# Designing a minibinder against a universal stress protein

The target is a universal stress protein from Alphaproteobacteria, and the sequence used may be just one domain of it.

Target sequence: MLKNIMCPIDGSDCSFRALQHAAQLAKHLNAQLTVLIVVEFVVGRKDTLVNWDKQTIQSMQDQANQIATAAGVLETNIIVEKSRDVSFTIVDCAIEKDMDLIVMGASGKGGFKSFMLGSISNDVVRKSACPVTIVH

The starting design is a helical minibinder of 82 residues: MSKKEWKRYKRFLKLEKEIYKLLYKGMETGDWGEKVDNKEVLKKVEELLKYAEGFDLPSPQQIQDLKDVRDAAKENIKKEEQ

Structure prediction before any mutation:
């Protein structure tokens, strides 16, 4: 029985569609839903940046909670991690938290052709220790 | 990647993050004006570069960025000692 479902999101429409799917699964399976926000930081000269500001991260958390609540999921765990390596962090978090399933969008903010996986989702599928559901 | 390589890369990422926290203390708090401890940065970045010898999982860009940090820290220490 699937008990722990993780959905990484990056604020893209595809990631929120994946979260809607994950939330529906969690509701029907009576599984715990964990949302993962990985904030990629990029090293620059003097303005090394996390790619999202605090308000953007909060907005993603609020929208994730709205999606989960609308699906009937009563309690959603939201994790925010900062990393140079997004796909590694997704897979490592799933291992560390004993996730049974990763549900994620096929593409992120960059937008790819509909039949191709983005680099992050492709890496996660290749490296994951648990099943991965890709949502288009 | 082997379980051993996975643990080594996880540790590399943790140590890399600690170095960047020293450089950019304001990154999480908004206190961008705080003075950088260049000697501590240099110590940590040199240790991490040595830890990464013979290790292919960090990208060439990750390694080059650390070398740039090392060189900048050395230059800043030199200026501070004048």
């Amino acid at each position: 029985m699937l008990k722990n479902i993780m959905c990484p999101i990056d604020g893209s429409d595809c990631s929120f569609r994946a979260l809607q799917h994950a939330a529906q699964l969690a509701k029907h399976l009576n599984a715990q839903l964990t949302v993962l926000i990985v904030v990629e930081f990029v090293v620059g000269r003097k303005d090394t940046l996390v790619n999202w500001d605090k308000q953007t991260i909060q907005s993603m958390q609020d929208q994730a909670n709205q999606i989960a609540t609308a699906a009937g999921v009563l309690e959603t765990n939201i994790i925010v991690e900062k990393s140079r390596d997004v796909s590694f962090t997704i897979v490592d978090c799933a291992i560390e938290k004993d996730m049974d399933l990763i549900v994620m969008g096929a593409s992120g903010k960059g937008g790819f052709k509909s039949f191709m996986l983005g680099s992050i989702s492709n890496d996660v599928v290749r490296k994951s220790a648990c099943p991965v559901t890709i949502v288009h | 990647m082997s379980k051993k390589e996975w643990k080594r890369y996880k540790r590399f990422l943790k140590l890399e993050k600690e170095i960047y926290k020293l450089l950019y203390k304001g990154m999480e708090t908004g206190d961008w004006g705080e003075k950088v401890d260049n000697k501590e940065v240099l110590k940590k970045v040199e240790e991490l570069l040595k830890y990464a010898e013979g290790f292919d999982l960090p990208s060439p860009q990750q390694i080059q960025d650390l070398k740039d940090v090392r060189d900048a820290a050395k230059e800043n220490i030199k200026k501070e000692e004048q």

The site spans a target helix bearing Phe88, Val91, Asp92, Ile95 and Glu96, the neighbouring stretch from Lys82 to Asp85, and a largely looped segment from Phe41 to Lys54. The binder initially meets it with helix 1, the following loop and Asp65 of helix 3. Every structure and effect on binding described here comes from computation, with no experiment behind it.

Substitutions are always in the binder. Each trial modifies the running best and is compared with it, and substitutions carry forward only where stated.

## Around the target's Arg84

Trial 1 makes Glu16Asp in helix 1, where the glutamate forms a salt bridge with the target's Arg84. Predicted binding is essentially unchanged. Aspartate keeps the bridge as the binder shifts, and the binder's Lys17 and Glu28 reach the target's Glu81 and Lys54, respectively. A shorter side chain seems acceptable when the charge is preserved.

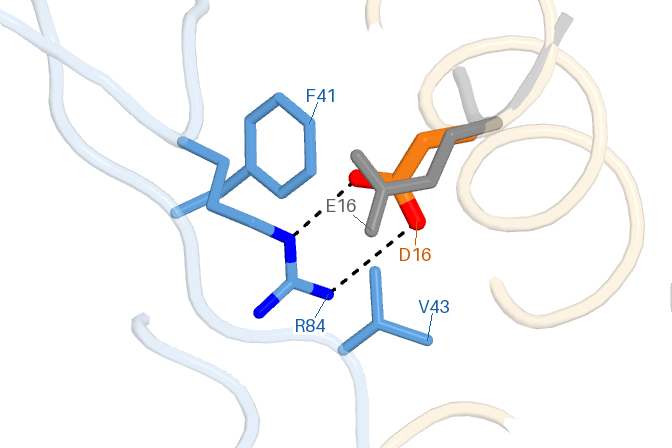
Glu16Asp near Phe41, Val43 and Arg84, with the old side chain in gray, the new one in orange and target residues in blue. The close-ups each come from a single predicted structure, whose polar contacts are dashed; the description keeps to bonds found in a majority of the models.

Trial 2 replaces the same Arg84 partner through Glu16Asn. This is predicted to impair binding severely, and the variant cannot be placed reliably on the target. Asparagine is about the size of aspartate but neutral, so the missing charge is the likely cause.

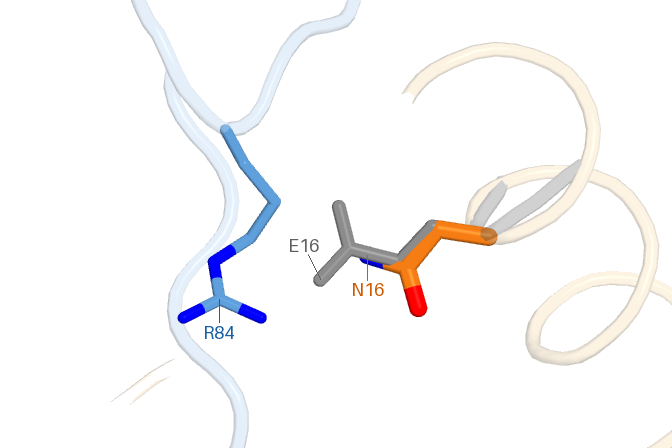
Glu16Asn beside the target's Arg84, with the variant overlaid on the earlier pose.

Trial 3, Asp65Arg, changes a helix 3 residue that touches the target's Val43 and also pairs with Arg84. The substitution is predicted to impair binding greatly, leaving no dependable model of the complex. Arginine here would trade a salt bridge for probable repulsion and add bulk.

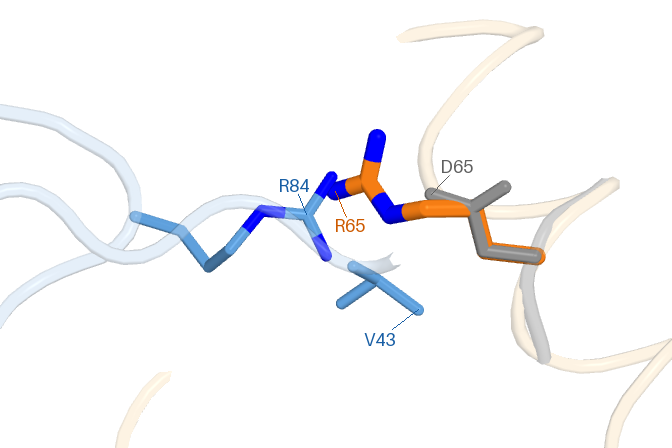
Asp65Arg overlaid on the earlier pose, near the target's Val43 and Arg84.

Trial 4 combines Glu16Ala, Lys17Pro, Tyr20Asp and Tyr24Phe. On the target, Glu16 pairs with Arg84, Lys17 hydrogen-bonds to the Lys82 backbone, Tyr20 rests against Phe41 and Val43, and Tyr24 meets Thr48. Together they are predicted to impair binding heavily, and the binder's position becomes uncertain. The lost acid, a proline within a helix and a charge beside hydrophobic residues are all plausible causes that this trial cannot separate.

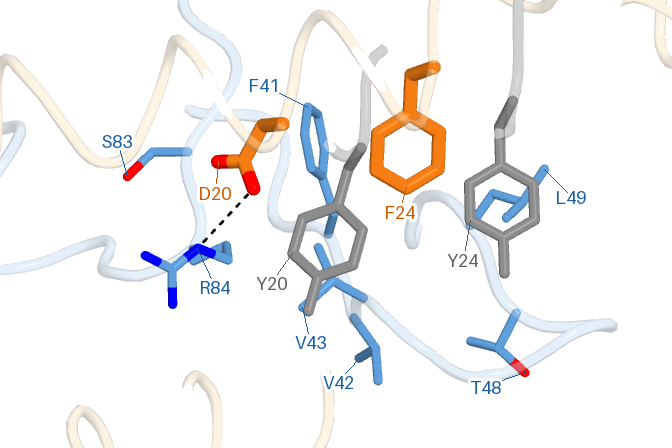
Tyr24Phe and Tyr20Asp, with target residues including Phe41, Val43, Thr48 and Leu49.

## The margins of the interface

In trial 5, Glu5Lys reverses a helix 1 charge that has no lasting contact with the target. Binding is predicted to stay about the same. The lysine finds no partner either, which probably explains why its charge matters so little.

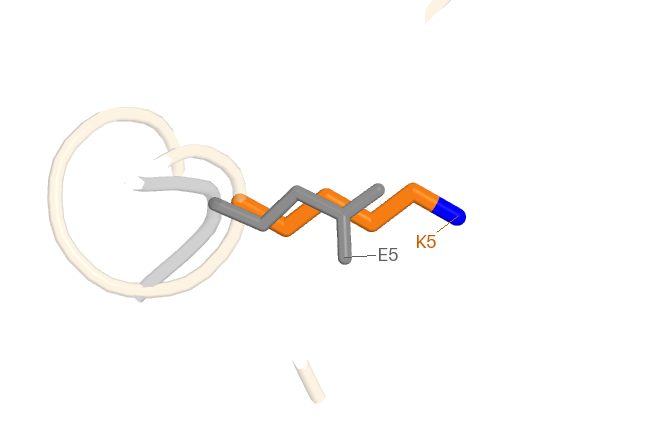
Glu5Lys, with no target residue near enough to draw.

Trial 6 introduces Gln62Met in helix 3, where glutamine only grazes the target's Arg84. The substitution is predicted to improve binding, and this variant becomes the running best. Methionine lies against Arg84, while the binder's Lys17 and Met27 gain contact with the target's Lys82. Arginine has a hydrocarbon stem below its charged tip, and a flexible nonpolar neighbour may cover it better than glutamine does.

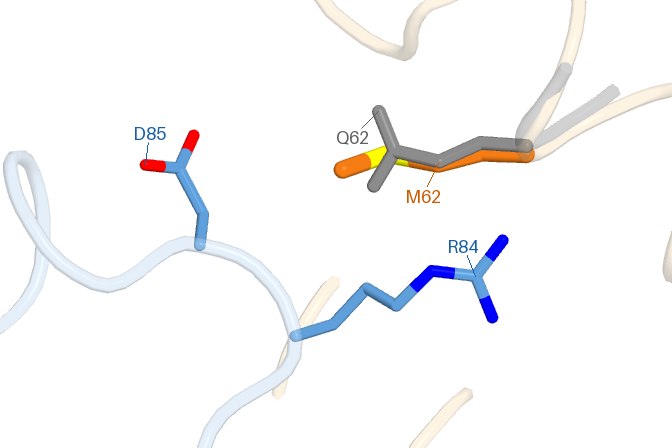
Gln62Met beside the target's Arg84 and Asp85.

Trial 7 makes Met27Glu in the loop after helix 1, where methionine touches the target's Phe41 and Lys82. Little change in binding is predicted. Glutamate makes no persistent contact, and the binder's Lys17 no longer leans on Lys82, though its Tyr20 gains a hydrogen bond to Arg84. The methionine's contacts may be minor, or the new bond may offset their loss.

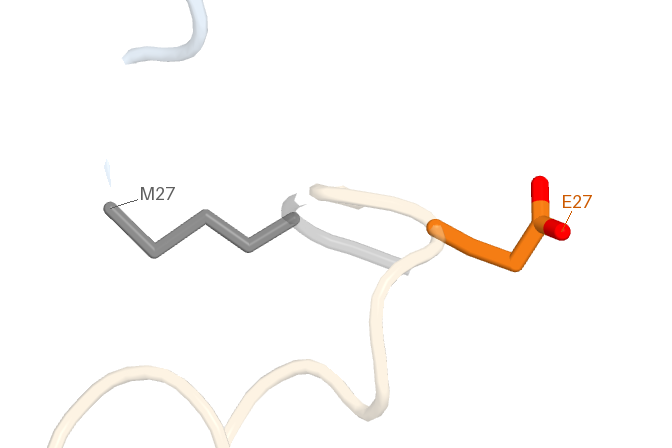
Met27Glu, with the old binder overlaid on the new pose and no target residue close enough to show.

## Helix 1 and the adjoining loop

Trial 8 brings together Tyr9His, Leu13Lys, Leu23Glu and Asp65Glu. Tyr9 and Leu13 both lie against the target's Asp85 and Phe88, with Tyr9 also hydrogen-bonding to Asp85. Leu23 has no regular target partner, and Asp65 meets Val43 and Arg84. The set is predicted to impair binding sharply, and no trustworthy pose emerges. More polar residues over Phe88 could spoil a hydrophobic patch, but no single substitution can be blamed.

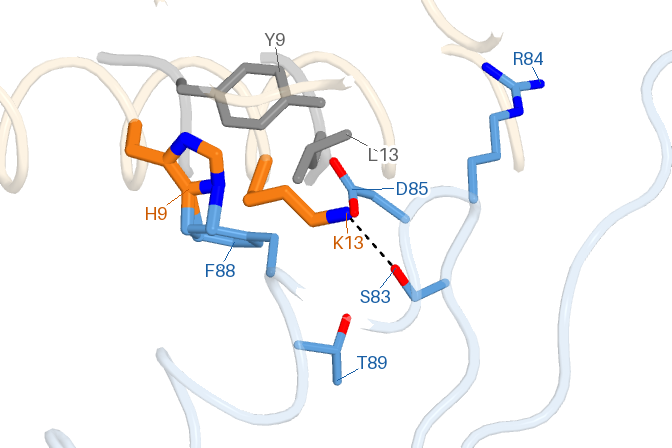
Leu13Lys and Tyr9His, with target residues including Asp85, Phe88 and Thr89.

Trial 9, Glu16Arg, alters the glutamate that rests against the target's Arg84 and pairs with its charge. It is predicted to impair binding by a wide margin, with no reliable placement of the binder. Two arginines would probably repel, consistent with a preference for an acid here.

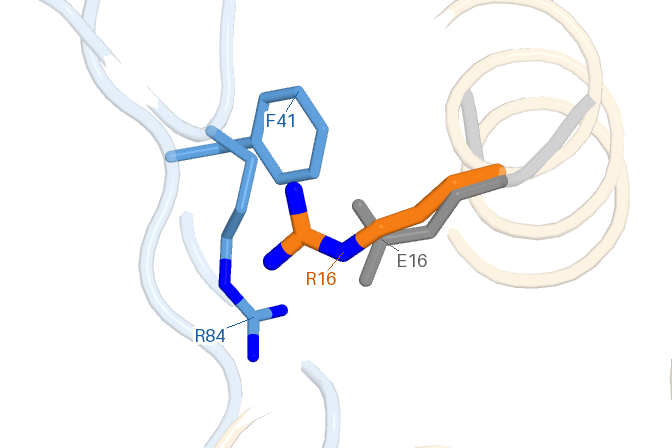
Glu16Arg overlaid on the earlier pose, near the target's Phe41 and Arg84.

Trial 10 combines Trp6His, Met27Arg, Thr29Asp and Met62Trp. Trp6 covers the target's Phe88, Val91, Asp92 and Ile95 and hydrogen-bonds to Asp92. Met27 touches Phe41 and Lys82, Thr29 has no stable contact, and Met62 lies along Arg84. On balance, predicted binding holds level.

The binder shifts, with His6 keeping only the Phe88 contact and the Asp92 hydrogen bond. Arg27 sits free of the target, Asp29 forms a salt bridge with Lys54, and Trp62 stays against Arg84. Gains and losses may cancel, so the substitutions need not be neutral individually.

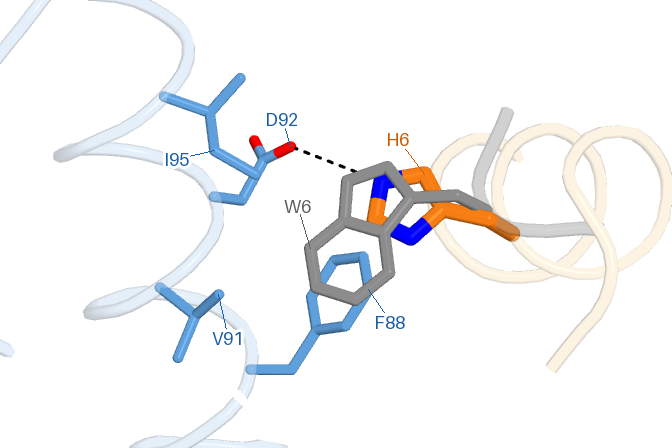
Trp6His beside the target's Phe88, Val91, Asp92 and Ile95.

Trial 11 shortens a loop residue that just brushes the target's Lys82, through Glu28Asp. No real difference in binding is predicted. Aspartate has no consistent partner, and the binder's Met27 loses touch with Lys82, suggesting that these contacts contribute little in this pose.

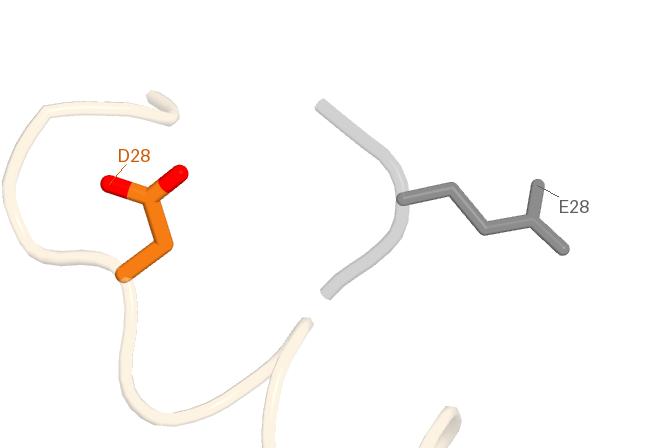
Glu28Asp, with the old binder overlaid on the new pose and no target residue within drawing range.

## Facing the target's Phe41 loop and Phe88 helix

Trial 12, Tyr20Ala, removes a helix 1 ring that rests against the target's Phe41 and Val43. This is predicted to improve binding, and the substitution joins Gln62Met in the running best. Alanine still touches Phe41, and the binder resettles so that its Glu16 and Val69 reach Val43, while its Met27 leaves Phe41 and Lys82. The tyrosine may have obstructed a better fit, so a residue that makes contacts can still be too large.

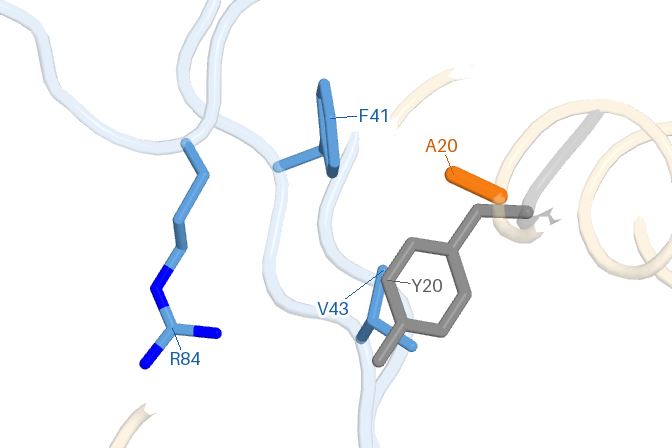
Tyr20Ala near the target's Phe41, Val43 and Arg84.

In trial 13, Lys10Arg replaces a lysine that touches the target's Phe88 and Asp92 and forms salt bridges with Asp92 and Glu96. Predicted binding hardly moves. Arginine retains the bridges and the Phe88 contact, so either positive side chain appears to suit this acidic patch.

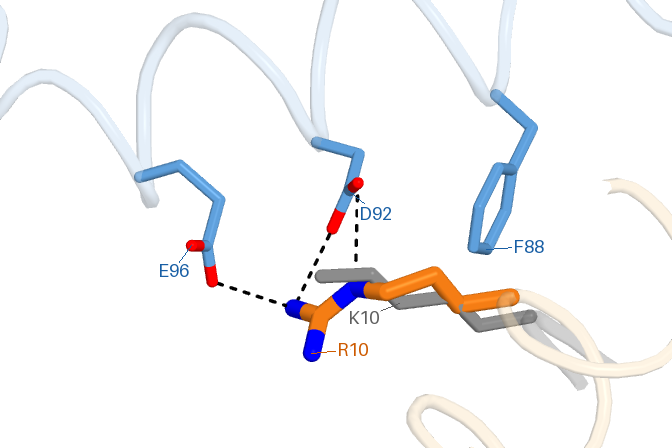
Lys10Arg with the target's Phe88, Asp92 and Glu96.

Trial 14 makes Tyr24Phe, at a loop position now lying against the target's Leu49. The prediction is for much the same binding. Phenylalanine keeps that contact, which suggests the hydroxyl adds little here.

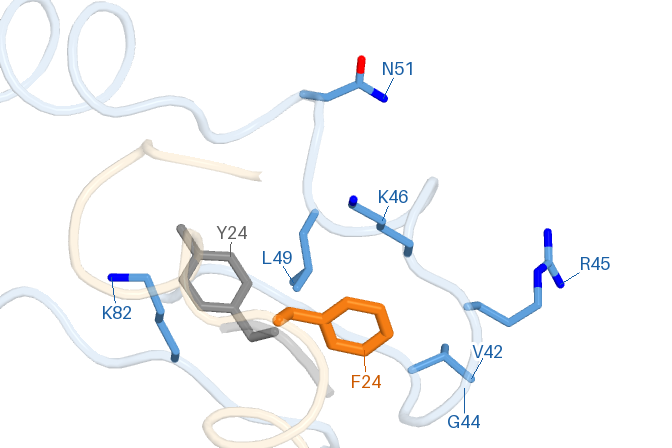
Tyr24Phe, with target residues including Gly44, Arg45, Lys46 and Leu49.

Trial 15 combines Lys10Arg, Lys17Val, Lys21Tyr and Ala72Phe. Lys10 meets the target's Phe88, Asp92 and Glu96, while Lys17 touches Phe41 and Lys82 and pairs with Glu81. Neither Lys21 nor Ala72 has a sustained target contact. The combination is predicted to improve binding, and all four substitutions enter the running best.

Arg10 keeps its salt bridges, and Val17 stays against Phe41 and Lys82 without the Glu81 pairing. Tyr21 rests against Trp52 and Lys82 and hydrogen-bonds to the latter, while Phe72 remains off the target. The binder's Glu16, Ala20 and Asp65 also gain contact with Phe41, Trp52 and Val42, respectively. Added nonpolar contact and less positive charge near Lys82 may explain the gain. Lys10Arg alone made little difference, but the other three are not tested separately.

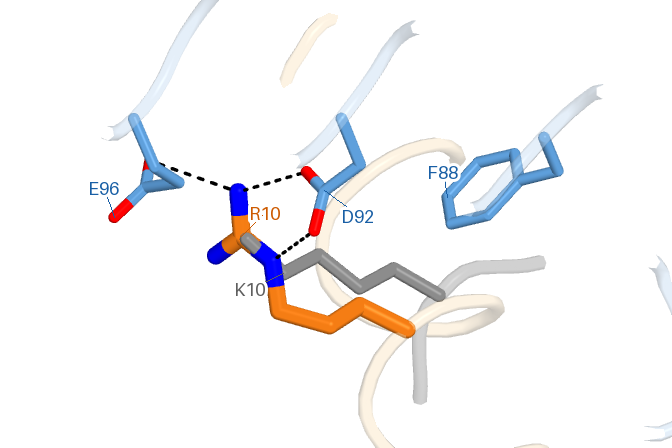
Lys10Arg beside the target's Phe88, Asp92 and Glu96.

## Helix 3 and the charged contacts of helix 1

Trial 16 makes Leu13Val, Glu16Gln, Gln61Arg and Leu66His. Leu13 touches the target's Asp85 and Phe88, and Glu16 lies against Phe41, Val43 and its salt-bridge partner Arg84. Gln61 skims Arg84, and Leu66 meets Val43. Collectively, they are predicted to impair binding drastically.

Val13 retains only Phe88, and Gln16 touches Arg84 without a salt bridge. Arg61 has no firm contact, and His66 remains against Val43. The binder's Ala20 and Tyr21 also lose the target's Trp52. Neutralizing position 16 is a reasonable suspect, though the other substitutions may share responsibility.

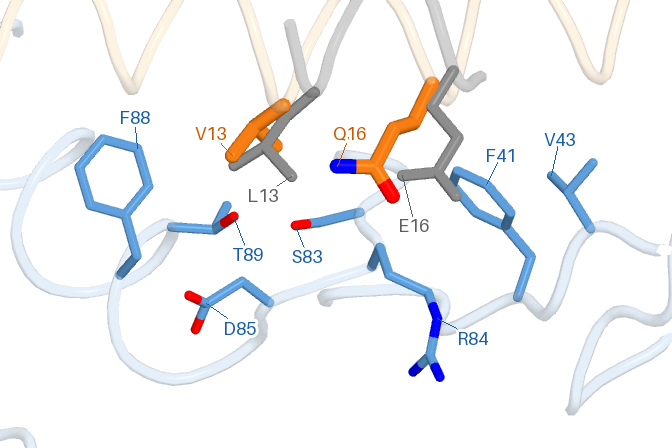
Leu13Val and Glu16Gln, with target residues including Phe41, Val43, Arg84, Asp85 and Phe88.

Trial 17, Ser59Thr, changes a loop residue just before helix 3 that does not regularly meet the target. Binding is predicted to be about equal. Threonine also stays clear, probably explaining the tolerance. The binder's Arg10 fits more closely against the target's Asp92, with no evident benefit.

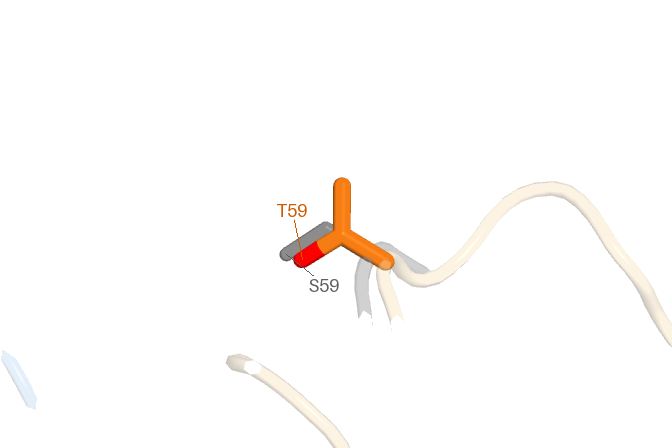
Ser59Thr, with no target residue close enough to appear.

Trial 18 applies Glu16Asn to the current running best, where the glutamate touches the target's Phe41 and Val43 and pairs with Arg84. The substitution is predicted to impair binding. Asparagine only grazes Val43 and Arg84, the binder's Ala20 and Tyr21 lose Trp52, and its Tyr24 loses a hydrogen bond to the Arg45 backbone. The acid appears to help seat this whole region. The penalty is smaller than in trial 2, perhaps because the broader interface compensates.

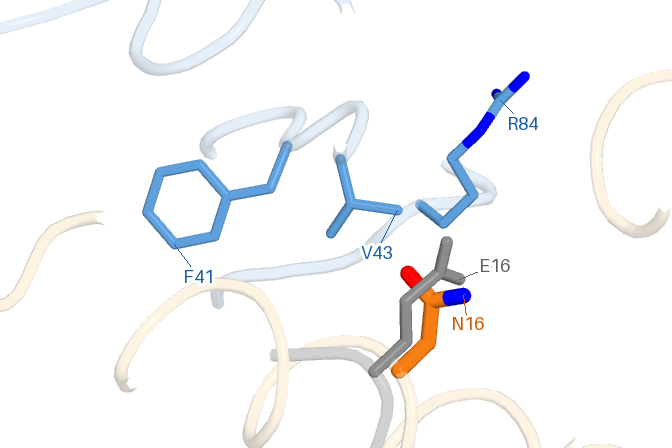
Glu16Asn near the target's Phe41, Val43 and Arg84.

Trial 19, Arg10Glu, reverses a charge that pairs with the target's Asp92 and Glu96, on a side chain that also touches Phe88. This is predicted to impair binding. Glutamate keeps the Phe88 contact but sits close to both acids, and the binder's Trp6 loses the target's Ile95. Repulsion in place of attraction is the likely reason.

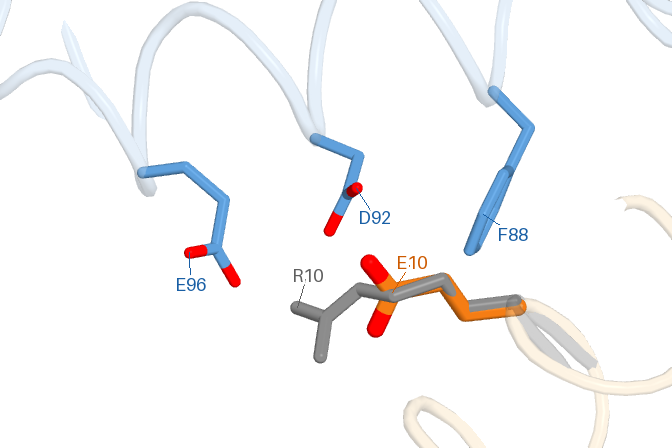
Arg10Glu with the target's Phe88, Asp92 and Glu96.

## The complete interface

The best design overall comes from trial 15 and carries Lys10Arg, Lys17Val, Tyr20Ala, Lys21Tyr, Gln62Met and Ala72Phe. Its interface is modelled with confidence, and it is predicted to bind far better than the starting design.

Final sequence: MSKKEWKRYRRFLKLEVEIAYLLYKGMETGDWGEKVDNKEVLKKVEELLKYAEGFDLPSPQMIQDLKDVRDFAKENIKKEEQ

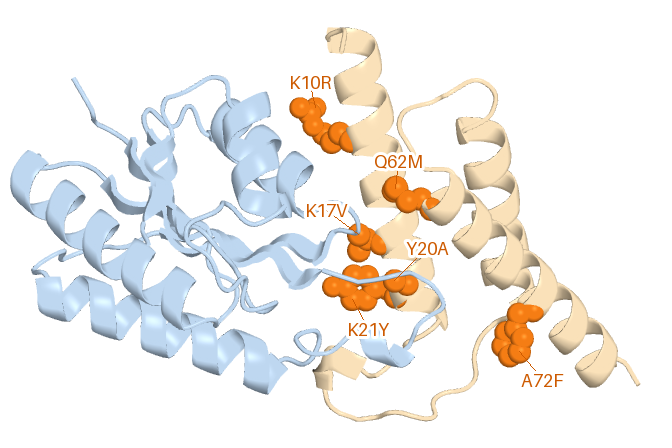
The final complex, with the target in pale blue, the binder in pale orange and side chains that differ from the start as orange spheres.

## What this target wants from a binder

The predictions favor complementary charges at two places. The target's Arg84 is best met by acids at binder positions 16 and 65, with a nonpolar side chain such as methionine alongside at 62. The target's Asp92 and Glu96 call for lysine or arginine at position 10.

The favored designs also cover the target's Phe88 with Trp6, Tyr9 and Leu13, and its Val43 with Leu66 and Val69, although none of these binder residues is tested alone. Near the target's Phe41, Trp52 and Lys82, the predictions favor a small alanine at 20, with Val17 and Tyr21 supported as part of a combination. An aromatic ring at 24 maintains contact with the target's Leu49, while positions 5, 27, 28 and 59 tolerate the substitutions tried.

The predictions argue against neutral or positive residues at 16, arginine at 65, an acid at 10 and the bulk of tyrosine at 20. Proline in helix 1 and more polar residues at 9 and 13 also warrant caution, though the evidence against them comes only from combined substitutions.